A nanobody against a YopT-type peptidase domain from Bacteroides

The target is a peptidase C58 YopT-type domain-containing protein from Bacteroides, and the binder is a nanobody, a single antibody domain that grips its target mainly through three loops, CDR1, CDR2 and CDR3.

Target sequence: MDEKLLPYFENVNDGGEQSKYLKEFGNEETQGGICLHLSITWLYLWHNSTNKAPNTIWQEMKTPTLIQQIASNQRSYQQYYPNIADNVSLATRNSLHVTGTNAGEIYQITTNALVKSNMLLYVINLEKDHKPVGRHAIAAIATRGRFYLYDPNVGVMSVPMPNMKELIEKIPYIYGKHSLNISQTSVYNIS
Starting nanobody sequence: QVQLVESGGGLVQAGDSLRLSCAASGRTDSIKTMAWFRQAPGKEREFVAAIYWSGGSTYYADSVRGRFTISKDNAKNTVNLRMNSLKSEDTAIYYCAALVLLGWFSVRNEYAYDYWGQGTQVTVSS

Here is the predicted structure of the unmutated complex.
């Protein structure tokens, strides 16, 4: 566990860190990472839960059957439905939808998006030495005075809402450790 | 931190076989994919083969498919490249690489790999 991230976990093992669970429950289909559909599923399960805290949802997600379904969704929907909105609608059986999108500086676009909904999906573009490397998906839930941030490579972190900026600024820190620069961030309002 | 050390390079004749090995040390529990890349004189570094660490799925460049085999030994933290039916165009420095971050990345994209060995020379004479 990165010591600079420790303050943002309510429990040391509050993770939904995909590498741990893919090692335990993964197969051939999960080896390339499944961050988009992990993020969508985390939002979906929280949305359909009865008063669960967002940082507890990963316990439901870590079963072998669900991990395999998430992997199948990632491969199938991303390949055939490259639009983020279609991925959200199809993966949640039309329980959730994209209702808005914006791009820009991550703290500013987050604050603007939270006016419209309390569930957010992010897609970040990553580069190294000005060469594109790929993308990564992250999600957020604002509820009961707290901002929860799920990065499938790290787990579920949270802060009180007034401290939201310091947590969001950890995203470039996390990827900077791999010499990765965030070249673009898009946020999607989920309802 | 992961350190990678290649071995097994050398001078061989066309048609010969050669086996390369890469030993990983340090934070090896973080490794997701291991790969081999190569760079011939005056050319850009190119993908050769990759193996997913937990499941063992393999990927190959078209130029080596059917001739090269990538394999792993998780207990020894090693990855191997068995190269059969070598040709003069296989002459290159061969690099081992480790990918420790999951995402929407191609295993063929050299910029996705976090750790690199120093390389081992393979020379195939006609």
């Amino acid at each position: 566990m990165d010591e600079k991230l420790l303050p943002y976990f309510e429990n040391v093992n509050d993770g939904g860190e995909q590498s741990k669970y893919l090692k335990e429950f993964g197969n051939e289909e999960t080896q390339g990472g499944i961050c988009l559909h992990l993020s969508i599923t985390w939002l979906y399960l929280w949305h359909n839960s009865t008063n669960k805290a967002p940082n507890t949802i990963w316990q439901e997600m870590k079963t072998p059957t669900l991990i395999q379904q998430i992997a199948s969704n990632q491969r199938s929907y991303q390949q055939y439905y490259p639009n983020i909105a279609d991925n959200v609608s199809l993966a949640t059986r039309n329980s959730l939808h994209v209702t808005g999108t914006n791009a820009g500086e991550i703290y500013q676009i987050t604050t603007n998006a939270l006016v419209k909904s309390n569930m957010l999906l992010y897609v970040i573009n990553l580069e190294k030495d000005h060469k594109p490397v790929g993308r990564h998906a992250i999600a957020a839930i604002a509820t009961r005075g707290r901002f929860y941030l799920y990065d499938p490579n790290v787990g579920v972190m949270s802060v009180p809402m007034p401290n939201m900026k310091e947590l969001i600024e950890k995203i470039p820190y996390i990827y900077g450790k791999h010499s990765l620069n965030i070249s673009q961030t898009s946020v999607y309002n989920i309802s | 931190q992961v350190q990678l050390v290649e071995s097994g390079g050398g001078l061989v004749q066309a048609g010969d076989s050669l086996r390369l090995s890469c030993a990983a040390s340090g934070r090896t529990d973080s490794i997701k994919t291991m790969a081999w890349f190569r760079q011939a004189p005056g050319k850009e570094r190119e993908f050769v083969a990759a193996i997913y660490w937990s499941g063992g799925s393999t990927y190959y460049a078209d130029s080596v498919r059917g001739r090269f085999t990538i394999s792993k030994d998780n207990a020894k933290n090693t990855v191997n490249l068995r190269m059969n039916s070598l040709k003069s165009e296989d002459t290159a420095i061969y690099y081992c690489a480790a990918l420790v971050l999951l995402g929407w990345f191609s295993v063929r994209n050299e910029y996705a790999y976090d750790y690199w060995g120093q390389g081992t020379q393979v020379t195939v004479s006609s």

Both chains are numbered sequentially from their first residue, so the nanobody numbers do not follow an antibody scheme. The structures described here are computed models, and every change in binding is likewise a prediction, not a measurement.

The site on the target combines several surfaces. A helix and the loop after it supply S19, K20, L22, K23 and E24, and the loop runs on through N27, E28 and Q31 to G33. Beside it lies a greasier area formed by C35, L36, L126 and V133, with R135 and H136 close by. K128 and K131 add positive charge at one edge, while N153, Y175 and H178 form another. In the starting model, the nanobody's CDR3 does most of the work. Its L101 packs against the target's N153, Y175 and H178, its W104 against L36, V123 and R135, and its F105 against L126, V133 and G134. From CDR1, K32 rests on S19, and from CDR2, Y52 rests on Q31.

The first trial combines two mutations, Y52G+G103S. In the parent sequence, Y52 sits in CDR2 and packs against the target's Q31, while G103 sits in CDR3 and lies lightly against G32, R135 and H136. The double variant is predicted to associate with the target far less readily than the parent sequence, which therefore stays in place. The model cannot settle either new residue into a reliable position. One mutation removes an aromatic side chain and the other adds a polar one where there was none. Either could be responsible, and this trial cannot separate them.

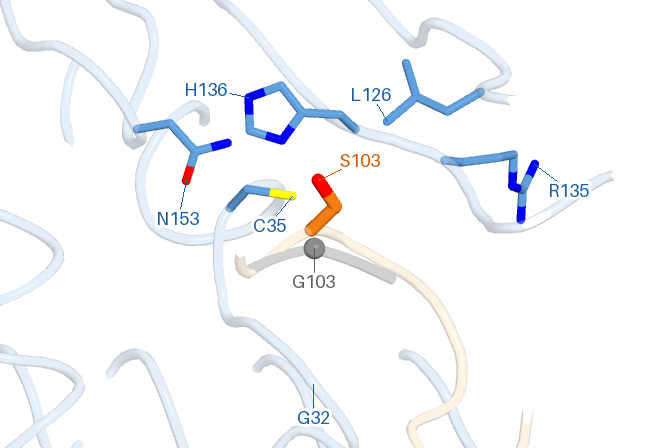
Close-up of G103S, with the old side chain in gray, the new one in orange and the target's G32, C35, L126, R135, H136 and N153 in blue. Each close-up shows one of several predicted models, with close polar atoms joined by dashes; the text goes by what most predictions agree on, which may be fewer bonds.

The second trial is V100Y. V100 is in CDR3, where it makes only light contact with the target's H178. For this variant, binding to the target probably persists unchanged, and the parent sequence is kept. Y100 makes the same light contact with H178. The larger aromatic ring seems to find nothing further to hold, which suggests that this position lies at the margin of the interface.

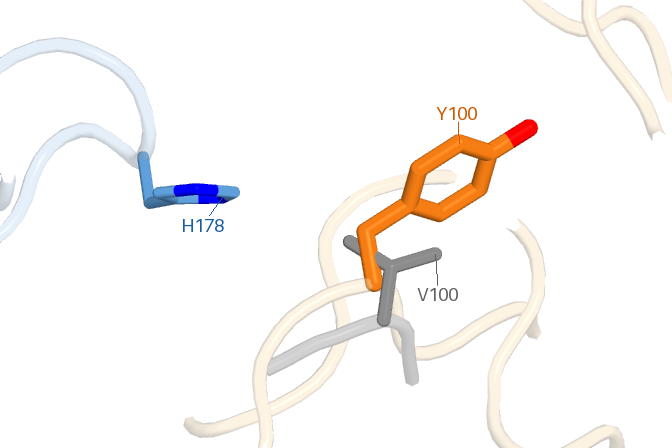
Close-up of V100Y, with the target's H178.

The third trial is G56L, in CDR2. G56 has no lasting contact with the target. The mutation is predicted to make the nanobody bind the target no differently, so the parent sequence remains. L56 does gain a contact, packing against the target's E28. A greasy side chain against a charged one is not a natural pairing, which may be why the new contact appears to bring so little.

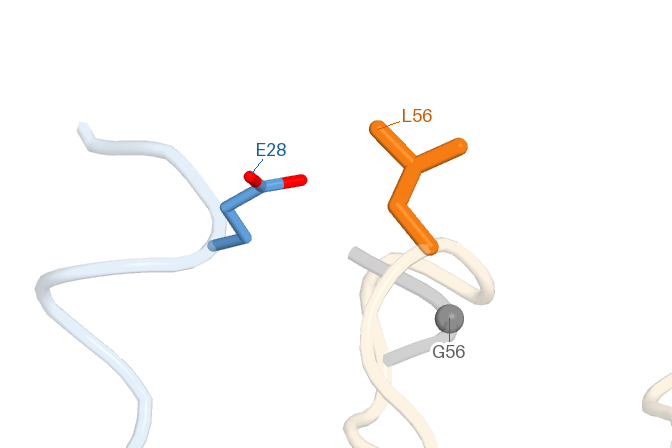
Close-up of G56L, with the target's E28.

The fourth trial is S30F, in CDR1. S30 is a small polar residue with no lasting contact with the target. Now, when it comes to S30F, predicted binding to the target gets better, and the variant becomes the new parent sequence. F30 packs against the target's E17. Elsewhere, L102 in CDR3 gains a backbone hydrogen bond to H136 and packs against P152. The likely reason is reach: phenylalanine is large enough to cover a surface that serine leaves bare.

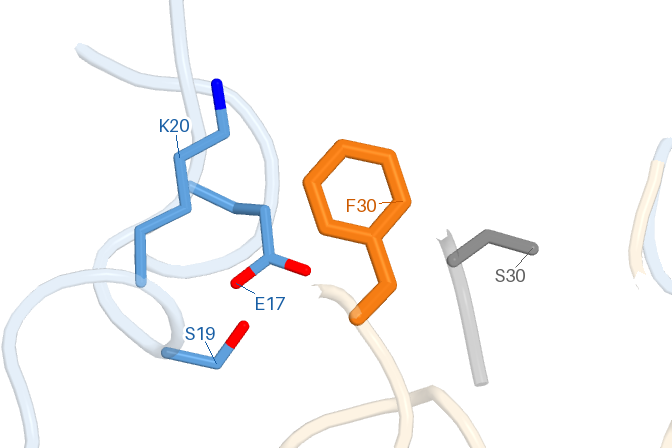
Close-up of S30F, with the target's E17, S19 and K20.

The fifth trial again joins two mutations, S54D+W104Y. S54, in CDR2, lightly touches the target's L22 and K23. W104, in CDR3, packs against L36, Q78 and R135, forms a hydrogen bond to Q78, and pairs backbone to backbone with R135. The double variant is predicted to engage the target far less strongly than the parent sequence does, and it is not carried forward. Neither new residue has a dependable modelled position. Tyrosine is smaller than tryptophan and may fill the space at 104 less well, but the aspartate at 54 could also be at fault.

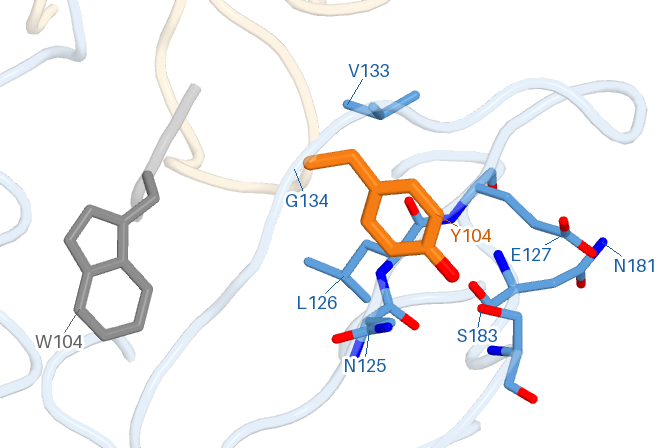
Close-up of W104Y, with the variant laid onto the earlier design's pose and the target's N125, L126, E127, V133, G134, N181 and S183 shown.

The sixth trial is F105L, in CDR3. F105 packs against the target's L126, V133 and G134. Per the model, binding after F105L moves sharply downward relative to the parent sequence, which is retained. L105 cannot be placed with confidence. Leucine is also greasy, so greasiness alone does not seem to be enough here. The larger, flat aromatic ring of phenylalanine probably matters.

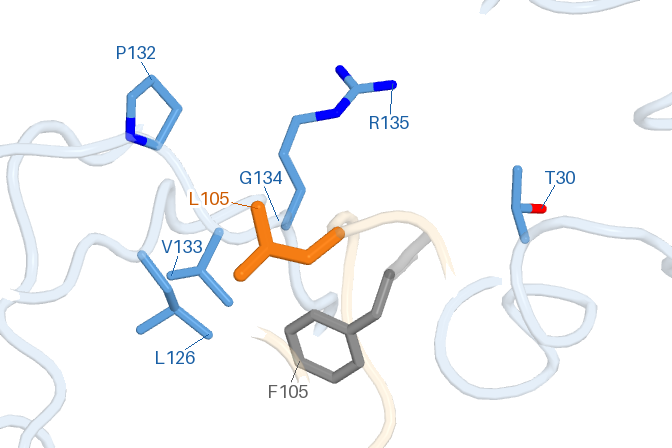
Close-up of F105L, with the variant laid onto the earlier design's pose and the target's T30, L126, P132, V133, G134 and R135 shown.

The seventh trial is S106N, the next residue along CDR3. S106 has only slight contact with the target's E29 and V133. The S106N variant is predicted to associate with the target far less readily than the parent sequence, so the parent stays. The model gives no trustworthy placement for N106. Both residues are polar, but asparagine is bulkier, and there may be little room for the extra size. The slight contacts of the serine do not by themselves explain so large a drop.

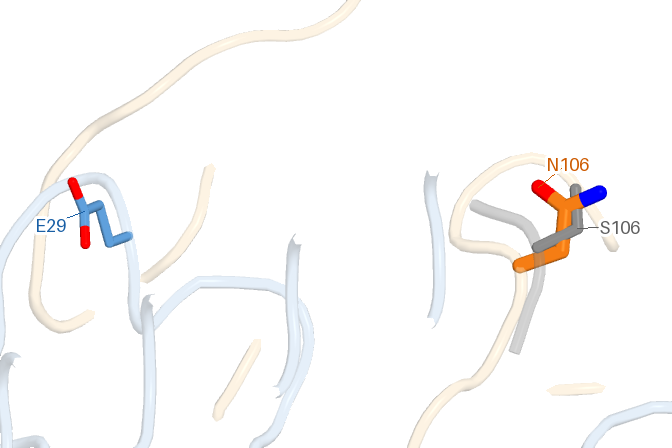
Close-up of S106N, with the target's E29.

The eighth trial is L99S, near the start of CDR3. L99 brushes against the target's Q31 and does little else there. For the L99S variant, binding to the target probably deteriorates, and by a wide margin, so the parent sequence is unchanged. S99 has no lasting contact, although Y113 gains a backbone hydrogen bond to the target's K128. Losing one faint contact hardly accounts for the result. Perhaps the leucine's greasy bulk helps to support the loop itself, though the contacts cannot show this.

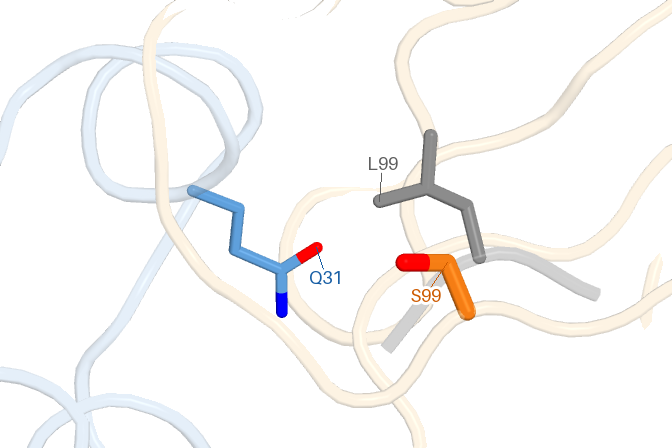
Close-up of L99S, with the target's Q31.

The ninth trial is S54R, which returns to CDR2. S54 still sits lightly against the target's L22 and K23. The mutation is predicted to make the nanobody bind the target far worse, and the parent sequence holds. R54 has no reliable position in the model. Arginine is much larger than serine, so crowding is a plausible cause. Repulsion from the positive K23 could add to it, but the negatively charged aspartate at this position also belonged to a losing pair, so charge alone is an uncertain explanation.

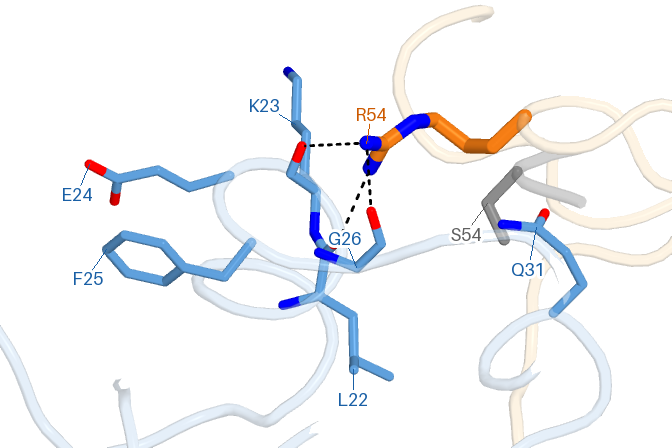
Close-up of S54R, with the target's L22, K23, E24, F25, G26 and Q31.

The tenth trial is G103L, in CDR3. G103 lies lightly against the target's T30, Q31, G33, C35, R135 and H136. When it comes to G103L, predicted binding to the target gets worse, and the parent sequence is kept. L103 does find partners: it packs against L126 and H136 and pairs backbone to backbone with G33. Y52 and F105 also pick up contacts, with G32 and Q31 respectively. In exchange, F30 no longer packs against E17, and L102 loses both its backbone hydrogen bond to H136 and its packing on P152. The leucine's bulk probably buys its own contacts by disturbing others.

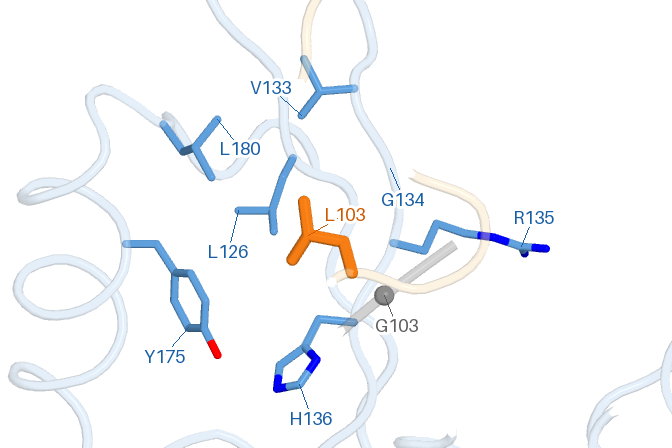
Close-up of G103L, with the target's L126, V133, G134, R135, H136, Y175 and L180.

The eleventh trial is V107R, also in CDR3. V107 makes a faint contact with the target's Q31. The V107R variant is predicted to engage the target far more strongly than the parent sequence does, and it becomes the new parent. R107 forms a salt bridge with the target's E24, a pairing of opposite charges that valine cannot make and the likeliest source of the gain. CDR1 rearranges as well: R27 takes over the salt bridge with E17 that K32 had held, D29 packs against K20, and F30 reaches S19. K32 gives up its packing on S19, and Y111 loses a backbone hydrogen bond to K128.

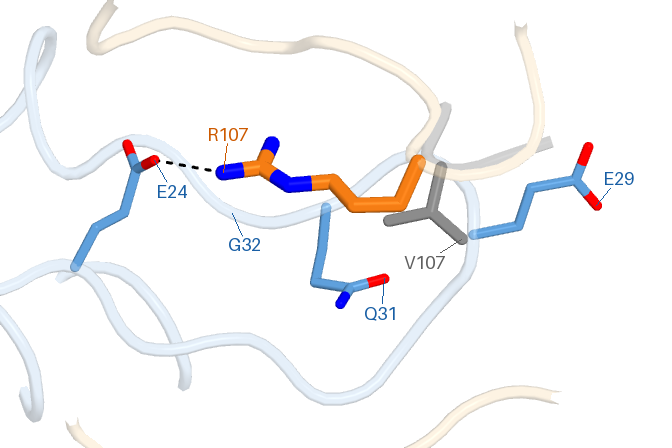
Close-up of V107R, with the target's E24, E29, Q31 and G32.

The twelfth trial pairs two mutations late in CDR3, Y111N+D114N. Y111 packs against the target's K128 and K131 and forms a hydrogen bond to K131. D114 packs against H178 and forms a hydrogen bond to it. Per the model, binding after Y111N+D114N moves upward relative to the parent sequence, and the double variant is carried forward as the new parent. N111 keeps only the packing on K128, while N114 keeps both of its contacts with H178. F105 gains backbone pairing with Q31. Asparagine is polar and uncharged, and at 114 it evidently can still serve H178. Still, the contacts do not clearly explain the gain, and the two mutations cannot be credited separately.

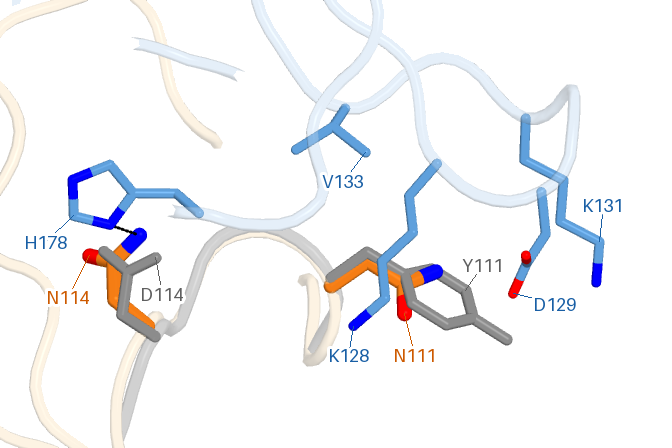
Close-up of Y111N+D114N, with the target's K128, D129, K131, V133 and H178.

The thirteenth trial is N111D. N111 packs against the target's K128. The N111D variant is predicted to associate with the target far less readily than the parent sequence, which stays in place. This is instructive, because D111 keeps the packing on K128 and adds a salt bridge with K131. Meanwhile, R27 loses its salt bridge with E17, F30 its packing on E17, and K32 a side-chain hydrogen bond to the backbone of S19. Those losses in CDR1 may outweigh the local gain, though the contacts do not show why they should accompany it.

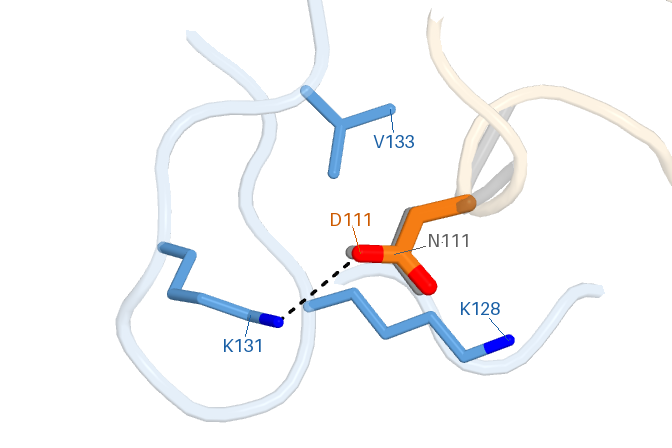
Close-up of N111D, with the target's K128, K131 and V133.

The fourteenth trial is N109H, in CDR3. N109 lies lightly against the target's P132 and V133. For the N109H variant, binding to the target probably deteriorates greatly, and the parent sequence is retained. H109 has no dependable position in the model. Histidine's ring is bulkier than asparagine's side chain and may not fit, but such light contacts leave the size of the drop largely unexplained.

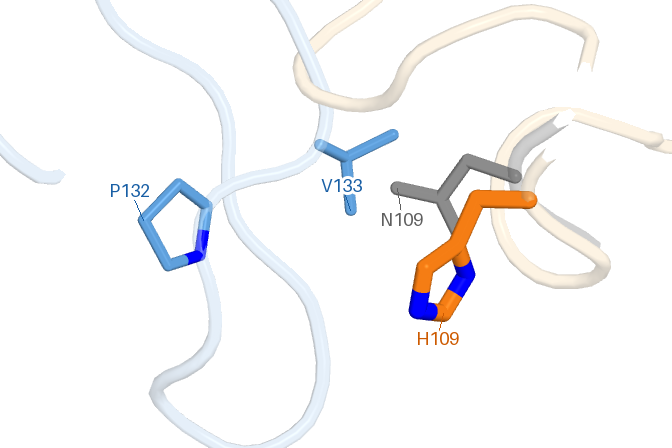
Close-up of N109H, with the variant laid onto the earlier design's pose and the target's P132 and V133 shown.

The fifteenth trial is G103A. In the current parent sequence, the backbone of G103 forms a hydrogen bond to the target's E24 and pairs with the backbone of G33. The mutation is predicted to make the nanobody bind the target far worse, so the parent sequence stands. A103 cannot be placed with confidence. Alanine adds only one small methyl group, so the likely lesson is that even slight bulk is poorly tolerated here.

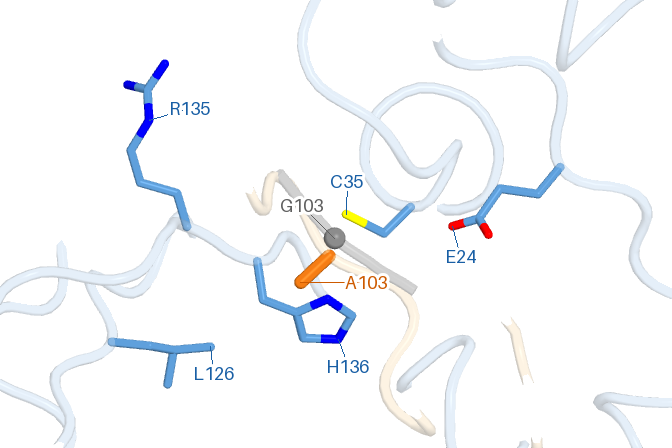
Close-up of G103A, with the target's E24, C35, L126, R135 and H136.

The best design overall is therefore the parent sequence that emerged from the twelfth trial. It carries S30F, V107R, Y111N and D114N, and it is predicted to bind far better than the starting nanobody.

Final nanobody sequence: QVQLVESGGGLVQAGDSLRLSCAASGRTDFIKTMAWFRQAPGKEREFVAAIYWSGGSTYYADSVRGRFTISKDNAKNTVNLRMNSLKSEDTAIYYCAALVLLGWFSRRNENAYNYWGQGTQVTVSS

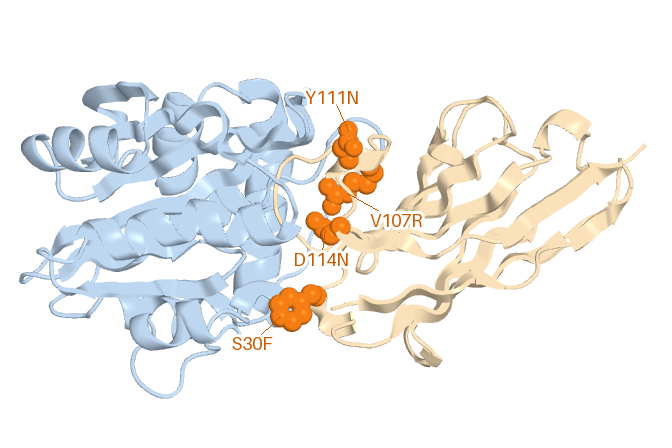
The whole final complex, with the target in pale blue, the nanobody in pale orange and the side chains that differ from the start as orange spheres.

What this target wants, as far as the predictions show, is a CDR3 that presents aromatic and greasy side chains around a glycine. W104 lies against C35, L36, Y81 and H136, F105 against L126 and V133, and L101 against N153, Y175 and H178. Leucine is a poor stand-in for F105. Tyrosine at 104 failed only alongside another mutation, so that warning is weaker. Position 103 should stay glycine: alanine and leucine both lose on their own, and serine loses as part of a pair.

Around this core, the predictions favor a large aromatic residue at 30, lying over E17, S19 and K20, and an arginine at 107. In the final model, that arginine's side chain bonds to the backbone of Q31 rather than bridging to E24, so its exact partner is uncertain. Other positive residues meet the target's acids, R27 at E17 and both R65 and R108 at E28. Opposite charges are no guarantee, however, since aspartate at 111 gains a salt bridge and still loses badly to asparagine. Asparagine at 111 and 114 is favored as a pair.

Several quieter positions are best left alone: leucine at 99, serine at 106 and asparagine at 109. Serine at 54 is safer than arginine, and probably than aspartate, which was tried only in a pair. Y52 also seems worth keeping, though its loss was tested only together with a change at 103. Positions 56 and 100 tolerate the one substitution tried at each but offer no predicted gain from it.